Sequence variants of a nanobody modelled against YoeB

The target is the putative mRNA interferase YoeB from Algoriphagus.

Target sequence: MIFELFFTEKALKGIDRIKKSGNRKLLVKLEKLLDELEEHPYSGTGKPELLKNNYAGLWSRRLNLEHRLIYSIDAQKVTVTLISANGHYTESSR

Starting nanobody, numbered sequentially along the chain: QVQLVESGGGLVQVGGSLRLSCVVSGSTISSYIMGWYRQAPGKRREMVADIWFGGIIDYAGSVKGRFTISRDNAKKTSYLQMNNVKPEDTGVYYCRLTKLLDYWGQGTQVTVSS

Co-folded model of the target and the binder:
Amino acid sequence: MIFELFFTEKALKGIDRIKKSGNRKLLVKLEKLLDELEEHPYSGTGKPELLKNNYAGLWSRRLNLEHRLIYSIDAQKVTVTLISANGHYTESSR
Amino acid sequence: QVQLVESGGGLVQVGGSLRLSCVVSGSTISSYIMGWYRQAPGKRREMVADIWFGGIIDYAGSVKGRFTISRDNAKKTSYLQMNNVKPEDTGVYYCRLTKLLDYWGQGTQVTVSS
Repeated sequence: MIFELFFTEKALKGIDRIKKSGNRKLLVKLEKLLDELEEHPYSGTGKPELLKNNYAGLWSRRLNLEHRLIYSIDAQKVTVTLISANGHYTESSR
Repeated sequence: QVQLVESGGGLVQVGGSLRLSCVVSGSTISSYIMGWYRQAPGKRREMVADIWFGGIIDYAGSVKGRFTISRDNAKKTSYLQMNNVKPEDTGVYYCRLTKLLDYWGQGTQVTVSS
């Protein structure tokens, strides 16, 4: 079962910043996490974590100590939506 | 590391057929866009065909109806079936794998002879 990925504008901007930084190791990790999200979105590397409170229903994975990938999973539609890929805790911004 | 290796190139007569393969190592391919590009001497590299996750396929107008792109995600392989080849199809064919980063193969030569 392969989940279809969708990217919000915020996620695309975050990915673009990572690309422009020239940090290839971070991009390789991001691609790896995206592969995992498509094949097994609930488990894998980067310490998948279901977020709480204002972020109920959203997941987090770590790209490195500073960068996080925030996403939602819709098991009925078989989709994963990437919400953000930023280095700061933008998850607090709701 | 991600590596793409093309194979199947060679000499083919006008009107003949040739099948190119691209094997990917170091990554899955199911969520990637895979493509075939070609470059003739003195010309820019041009898109020949793209196959997206979800099965959407695009062809360059010059090859539509003659070439078929396909993929086998389990074998991490993309194929380009070239039928009814023409002299203008001569060039180096490159496999492309892309999601966030672009990965390219080394290329395989296709030469169409009369």

All structures and mutation effects reported here are computed predictions, and none has been measured.

Variant 1. L101I exchanges leucine for its branched isomer in CDR3 of the binder. The starting design, which serves as the first reference, has no reliable placement on the target, so Leu101 has no assignable contacts. With L101I, the predicted hold on the target loosens. The variant also lacks a dependable pose, leaving no contacts to explain the decline, and the reference stands.

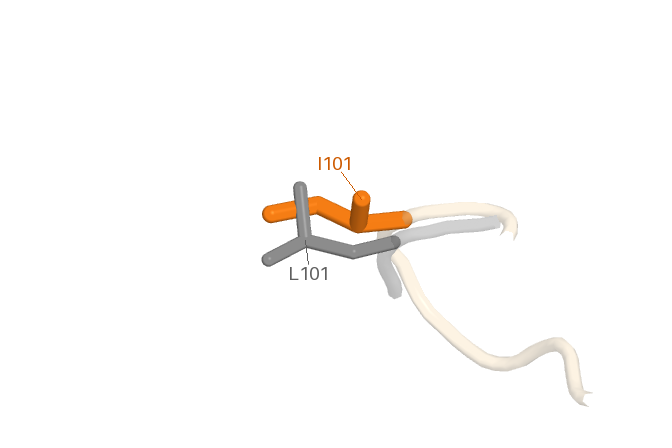
L101I with the old binder laid onto the new pose and no target residue near enough to draw; close-ups show the old side chain in gray, the new one in orange and target residues in blue. Here and below, any dashes link polar atoms that lie close in one sampled model; only those that persist from model to model count as bonds in the text.

Variant 2. T28S+G54E removes a methyl group in CDR1 and adds an acidic side chain in CDR2. Neither original residue has known partners on the target. The pair is best regarded as about neutral for predicted binding. The binder's placement remains uncertain, so the result says little about what either position prefers. Neither mutation is kept.

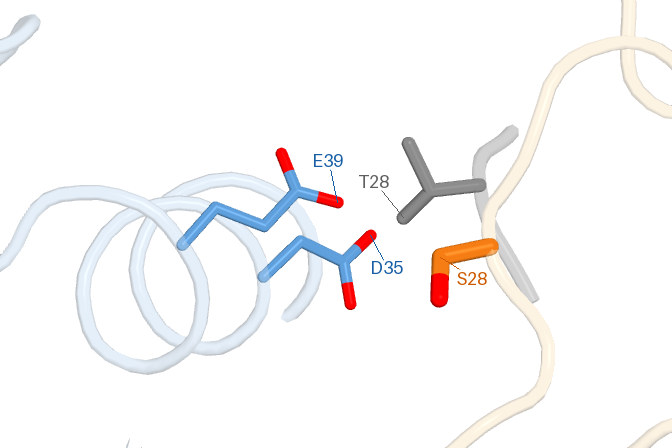
T28S, shown with target Asp35 and Glu39.

Variant 3. K99R replaces one basic residue with another in CDR3, where Lys99 has no defined contacts. Introducing K99R raises predicted affinity sharply, and the variant becomes the reference. The binder now adopts a credible pose against a target helix. Arg99 forms salt bridges with target Glu31, Asp35 and Glu38, hydrogen bonds to the Glu31 backbone, and packs against Glu31 and Leu34. The three acidic residues lie on successive turns of the helix. Arginine's broad guanidinium group, with its several hydrogen bond donors, probably spans them better than the single amino group of lysine.

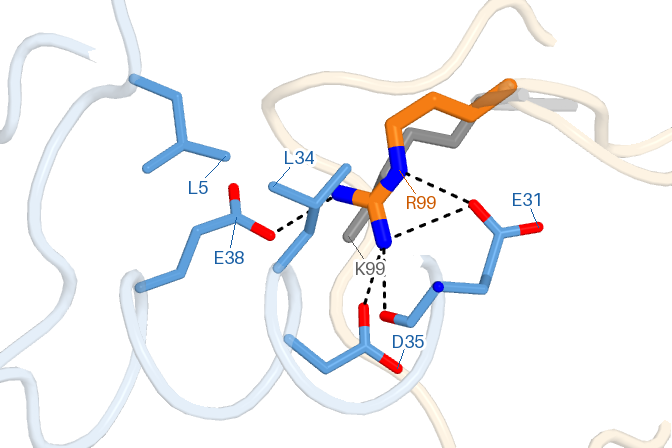
K99R, shown with target Leu5, Glu31, Leu34, Asp35 and Glu38.

Variant 4. R99M puts a long, uncharged side chain in place of the binder arginine that bridges those three acidic residues and rests against target Leu34. The mutation is informative because it severely impairs modelled binding. The binder no longer docks reliably. Methionine could supply nonpolar packing but cannot form salt bridges, which suggests that length and packing are insufficient here. Arg99 is retained.

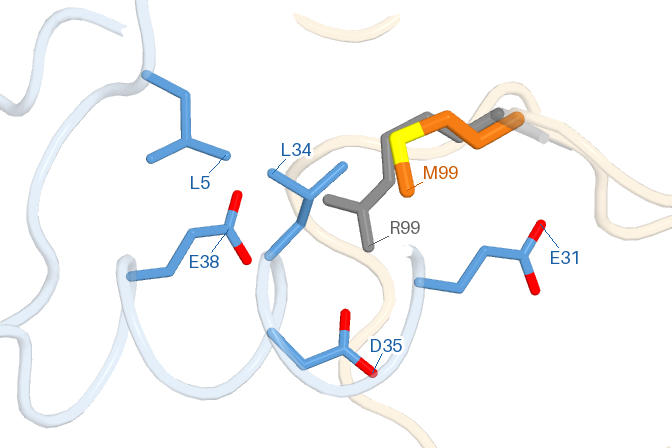
R99M, shown with target Leu5, Glu31, Leu34, Asp35 and Glu38.

Variant 5. L100K places a positive charge at the next CDR3 position. Binder Leu100 packs against target Leu30, Glu31 and Leu34, and its backbone hydrogen bonds to Glu31. With L100K, the computed hold on the target loosens greatly, and the mutation is rejected. No dependable pose remains. Although an acidic residue is close by, this side chain lies against two leucines, where burying a charge is likely to be costly.

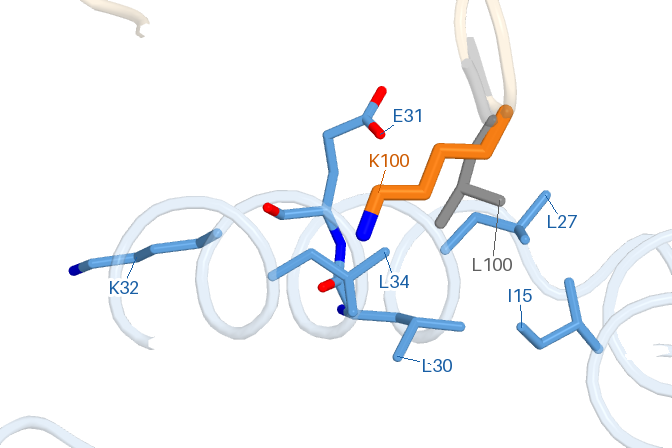
L100K laid onto the earlier design's pose, with target residues including Leu27, Leu30, Glu31 and Leu34.

Variant 6. S31E lengthens a small CDR1 residue and makes it acidic. Binder Ser31 hydrogen bonds to target Glu38 through both its side chain and its backbone, and packs against target Leu5. S31E amounts to a major downgrade in predicted binding and is not kept. The binder loses its defined placement. Glutamate probably fails because it replaces a hydrogen bond donor with a larger group that repels Glu38.

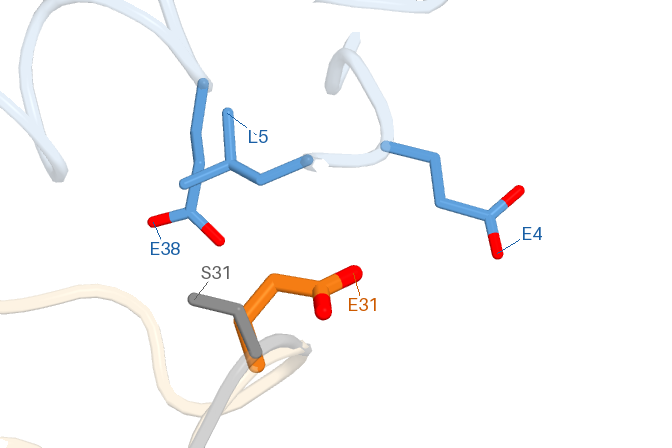
S31E, shown with target Glu4, Leu5 and Glu38.

Variant 7. R99L+L101F makes CDR3 more hydrophobic. Binder Arg99 engages the acidic cluster, while Leu101 packs against target Leu27 and Val28 and makes a backbone hydrogen bond to target Glu31. Introducing the pair lowers predicted affinity steeply, so the reference is unchanged. The complex can no longer be modelled with confidence. Given variant 4, removing the arginine could account for this alone, and the effect of the phenylalanine remains unknown.

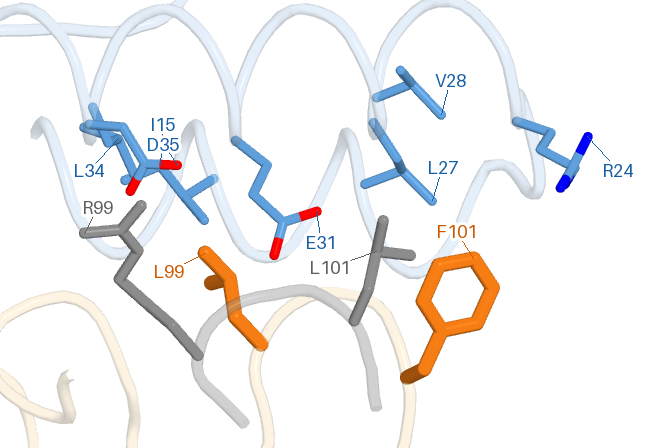
R99L+L101F, shown with target residues including Leu27, Val28, Glu31, Leu34 and Asp35.

Variant 8. T28R+R99H moves the arginine from CDR3 to CDR1 and leaves a histidine behind. Binder Thr28 hydrogen bonds to target Asp35 and Glu38 and packs against Glu38 and Glu39, while Arg99 holds its three salt bridges. The exchange is notable for a large loss of modelled binding, and it is discarded. Arg28 forms salt bridges with target Asp35, Glu38 and Glu39 and packs against Ile2 and Glu38, but His99 only grazes Glu31. The pose shifts, and the binder loses the Ser31 backbone bond to Glu38, the Leu101 contact with Val28 and the Tyr103 hydrogen bond to Glu31. Salt bridges from CDR1 apparently cannot substitute for those at position 99, although the two mutations are not separated.

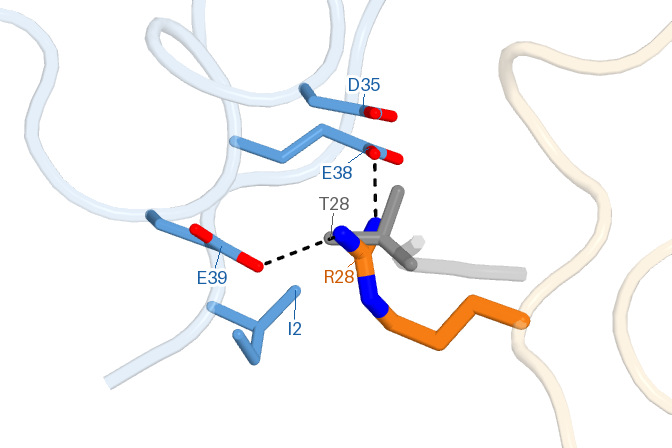
T28R, shown with target Ile2, Asp35, Glu38 and Glu39.

Variant 9. I33T+I56S replaces two binder isoleucines, in CDR1 and CDR2, with small polar residues. Neither isoleucine touches the target consistently. With these mutations, the predicted hold is essentially unchanged. Thr33 and Ser56 also make no lasting contact, which fits positions outside the interface. The reference stays as it is.

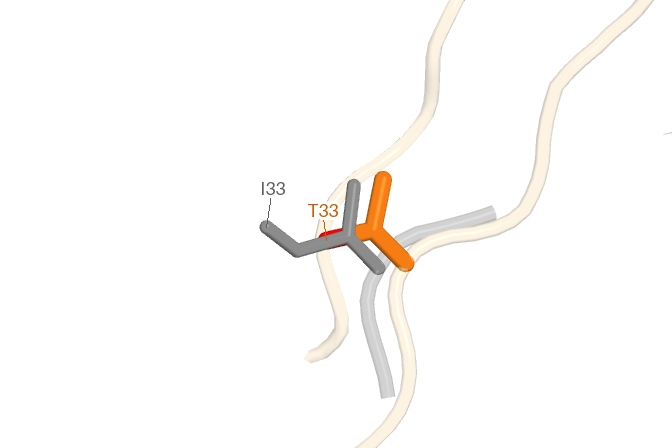
I33T, with no target residue near enough to draw.

Variant 10. G54D+D102E adds an acidic residue in CDR2 and lengthens one in CDR3. Neither Gly54 nor Asp102 of the binder has a stable partner on the target. The pair counts as an upgrade to predicted binding, and both mutations enter the reference. Asp54 and Glu102 likewise make no persistent contact, so the interface does not explain the gain. An effect on loop conformation is possible, but it cannot be assigned to either mutation.

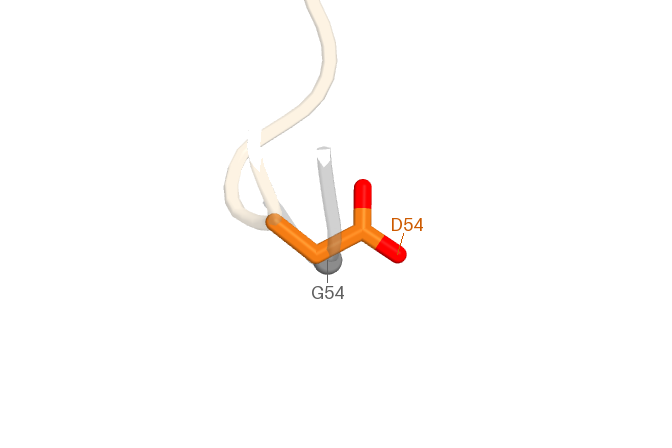
G54D, with no target residue near enough to draw.

Variant 11. S27F+S31G enlarges one CDR1 serine and removes the side chain of another. Binder Ser27 only brushes target Asp35, whereas Ser31 makes two hydrogen bonds to target Glu38. Introducing the pair greatly lowers computed affinity, and neither mutation is carried forward. No reliable pose is found. Glycine lacks the hydroxyl that bonds to Glu38 and may make the loop more flexible, while phenylalanine may crowd Asp35. Either or both could be responsible.

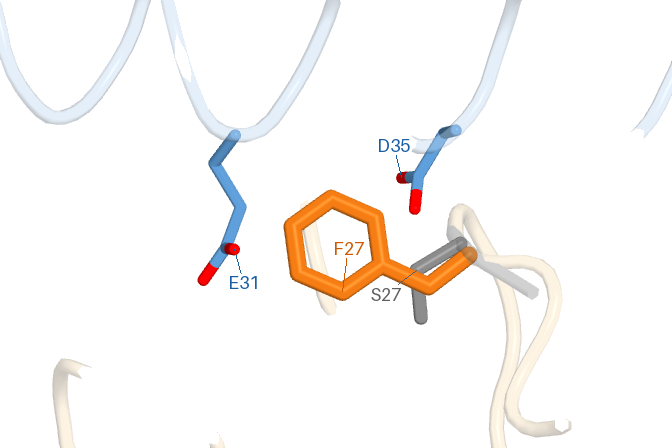
S27F laid onto the earlier design's pose, with target Glu31 and Asp35.

Variant 12. S30Y installs an aromatic ring in CDR1, where binder Ser30 makes only glancing contact with target Ile2 and Glu38. The mutation merits attention because it improves predicted binding, and it joins the reference. Tyr30 packs against Ile2, and binder Leu100 gains a contact with target Lys19. The ring probably covers nonpolar surface near the target's N terminus that serine is too short to reach fully.

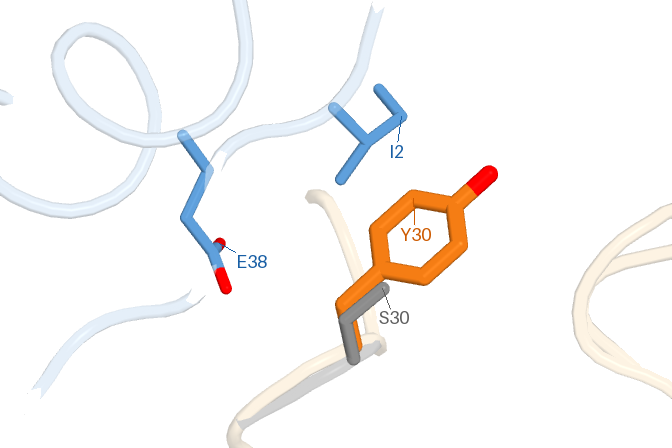
S30Y, shown with target Ile2 and Glu38.

Variant 13. F53S+L100I removes an aromatic ring from CDR2 and changes side-chain branching in CDR3. Binder Phe53 has no consistent target contact. Leu100 packs against target Lys19, Leu30, Glu31 and Leu34, with a backbone hydrogen bond to Glu31. With this pair, the modelled hold tightens, and the variant becomes the reference. Ile100 gives up Lys19, adds target Ile15 and Leu27, and keeps the other contacts. Binder Tyr103 also gains packing against target Glu31. Because Ser53 makes no regular contact, a better fit of isoleucine to the hydrophobic patch is the likelier cause, though L100I is not tested alone.

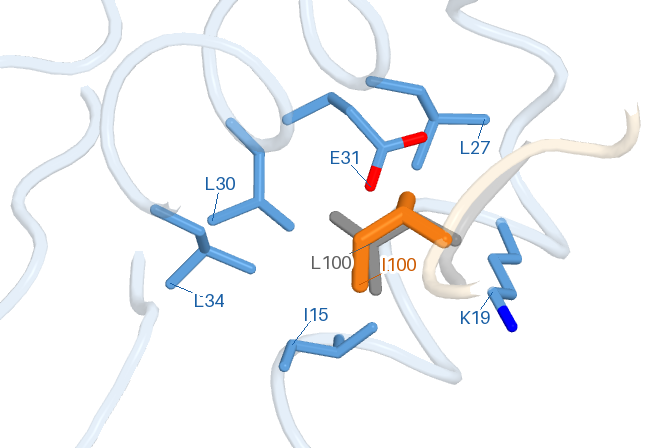
L100I, shown with target Ile15, Lys19, Leu27, Leu30, Glu31 and Leu34.

Variant 14. Y30S+I100L restores two starting residues while keeping Ser53. In the reference, binder Tyr30 packs against target Ile2 and Glu38, and Ile100 occupies the hydrophobic patch. The double reversion is a downgrade to predicted binding and is not adopted. Ser30 makes only marginal contact, and Leu100 no longer reaches target Ile15 or Leu27. Binder Tyr103 loses its packing against target Glu31, although Arg99 gains some there. The decline is consistent with reduced nonpolar contact at both sites, in unknown proportions.

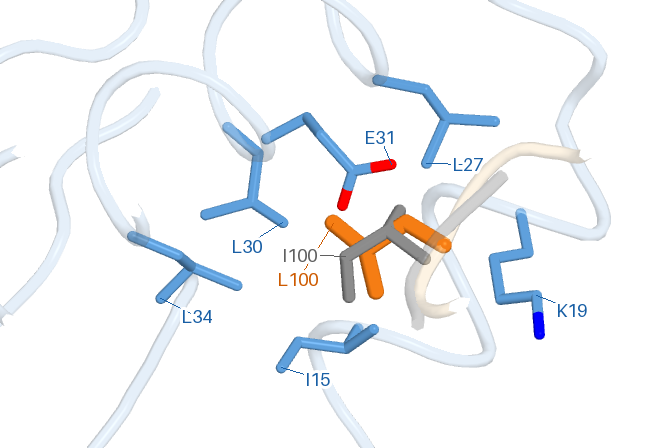
I100L, shown with target Ile15, Lys19, Leu27, Leu30, Glu31 and Leu34.

Variant 15. T28V+I100L combines the same CDR3 reversion with a swap of hydroxyl for methyl in CDR1. Binder Thr28 hydrogen bonds to target Asp35 and Glu38, adds a backbone bond to Asp35, and packs against Asp35 and Glu39. Ile100 contacts the patch described above. Introducing the pair lowers predicted affinity drastically, and the reference stands. The binder has no dependable placement. Several earlier designs dock with Leu100, so suspicion falls mainly on valine, which matches threonine in shape but offers no side-chain hydrogen bond to the carboxylates.

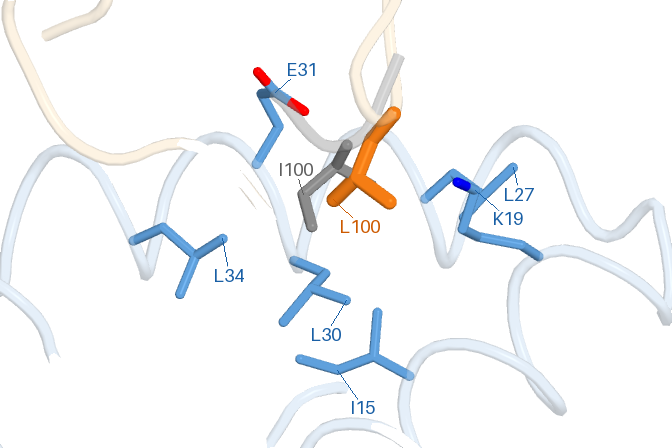
I100L, shown with target Ile15, Lys19, Leu27, Leu30, Glu31 and Leu34.

Variant 16. Y30S+R99K returns two binder positions to their starting residues. Tyr30 lies against target Ile2 and Glu38, and Arg99 bridges Glu31, Asp35 and Glu38 while touching Leu34. The combination is instructive because it strongly impairs computed binding, and it is rejected. Lys99 keeps salt bridges with Asp35 and Glu38 but loses Glu31 and Leu34. Ser30 has no stable contact, and binder Thr28 loses its side-chain hydrogen bonds and its packing against Asp35. Together with variant 3 and the smaller decline in variant 14, this suggests that positive charge alone does not satisfy position 99.

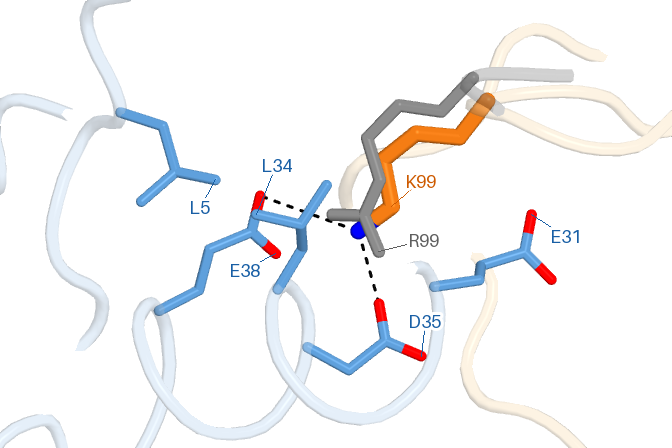
R99K, shown with target Leu5, Glu31, Leu34, Asp35 and Glu38.

Variant 17. G26N+Y30F adds a side chain at one CDR1 position and removes a hydroxyl at another. Binder Gly26 lightly touches target Asp35, and Tyr30 packs against target Ile2 and Glu38. With these mutations, the predicted hold loosens, so neither is kept. Phe30 retains Ile2 but not Glu38, and Asn26 has no persistent contact. Tyrosine may better suit a site bordered by a charged residue, or the loop may depend on the flexibility of glycine. The small contact changes do not settle which.

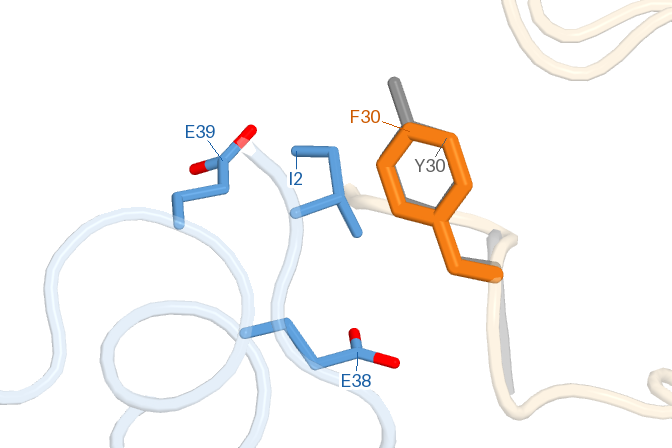
Y30F, shown with target Ile2, Glu38 and Glu39.

Variant 18. Y32F+L101T removes a hydroxyl in CDR1 and places a smaller, polar residue in CDR3. Binder Tyr32 packs against target Glu31 and hydrogen bonds to Asp35. Leu101 packs against target Leu27 and Val28, with a backbone bond to Glu31. The pair represents a large downgrade to predicted binding and is discarded. Phe32 keeps its packing but cannot bond to Asp35, and Thr101 contacts only Leu27. Binder Ile100 also loses Leu27 and its backbone bond to Glu31, and Tyr103 loses its packing against Glu31. Both mutations plausibly contribute, with the CDR3 loop apparently seated less closely on the helix.

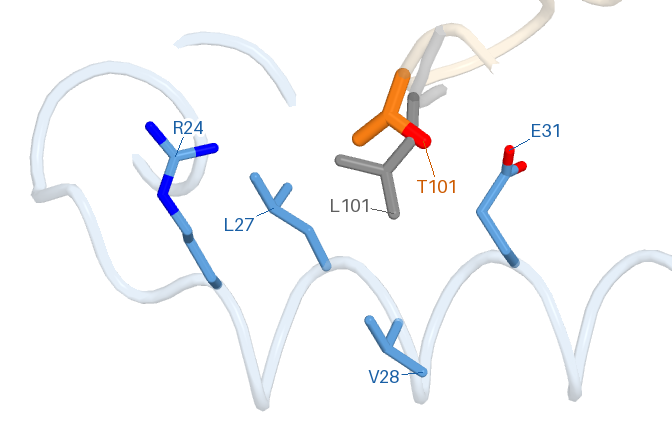
L101T, shown with target Arg24, Leu27, Val28 and Glu31.

The best design overall is variant 13, which carries S30Y+F53S+G54D+K99R+L100I+D102E. It has a confidently modelled interface and is predicted to bind far better than the starting nanobody.

Final sequence: QVQLVESGGGLVQVGGSLRLSCVVSGSTIYSYIMGWYRQAPGKRREMVADIWSDGIIDYAGSVKGRFTISRDNAKKTSYLQMNNVKPEDTGVYYCRLTRILEYWGQGTQVTVSS

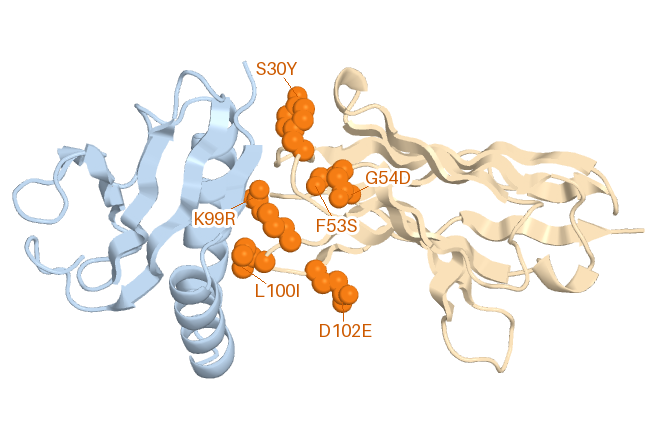
The final complex, with the target in pale blue, the binder in pale orange and side chains that differ from the start as orange spheres.

The predictions favor a binder that uses CDR1 and CDR3 to cover both the acidic and the nonpolar parts of one target helix. For the acidic part, formed by target Glu31, Asp35 and Glu38, they favor arginine at binder position 99, surrounded by hydroxyl-bearing residues. Binder Thr28 bonds to Asp35 and Glu38, Ser31 to Glu38, Tyr32 to Asp35 and Tyr103 to Glu31. For the nonpolar part, they favor aliphatic side chains: binder Ile100 against target Ile15, Leu27, Leu30 and Leu34, and Leu101 against Leu27 and Val28, with both backbones bonded to Glu31. Tyrosine at binder position 30 extends the interface to target Ile2.

The predictions argue against replacing Arg99, even with lysine, and against lysine at binder position 100 or glutamate at position 31. Removing the CDR1 hydroxyls or making position 101 small and polar also appears unfavorable, though that evidence comes from paired mutations. Binder positions 33, 53, 54, 56 and 102 make no consistent target contact and offer little guidance on interface chemistry.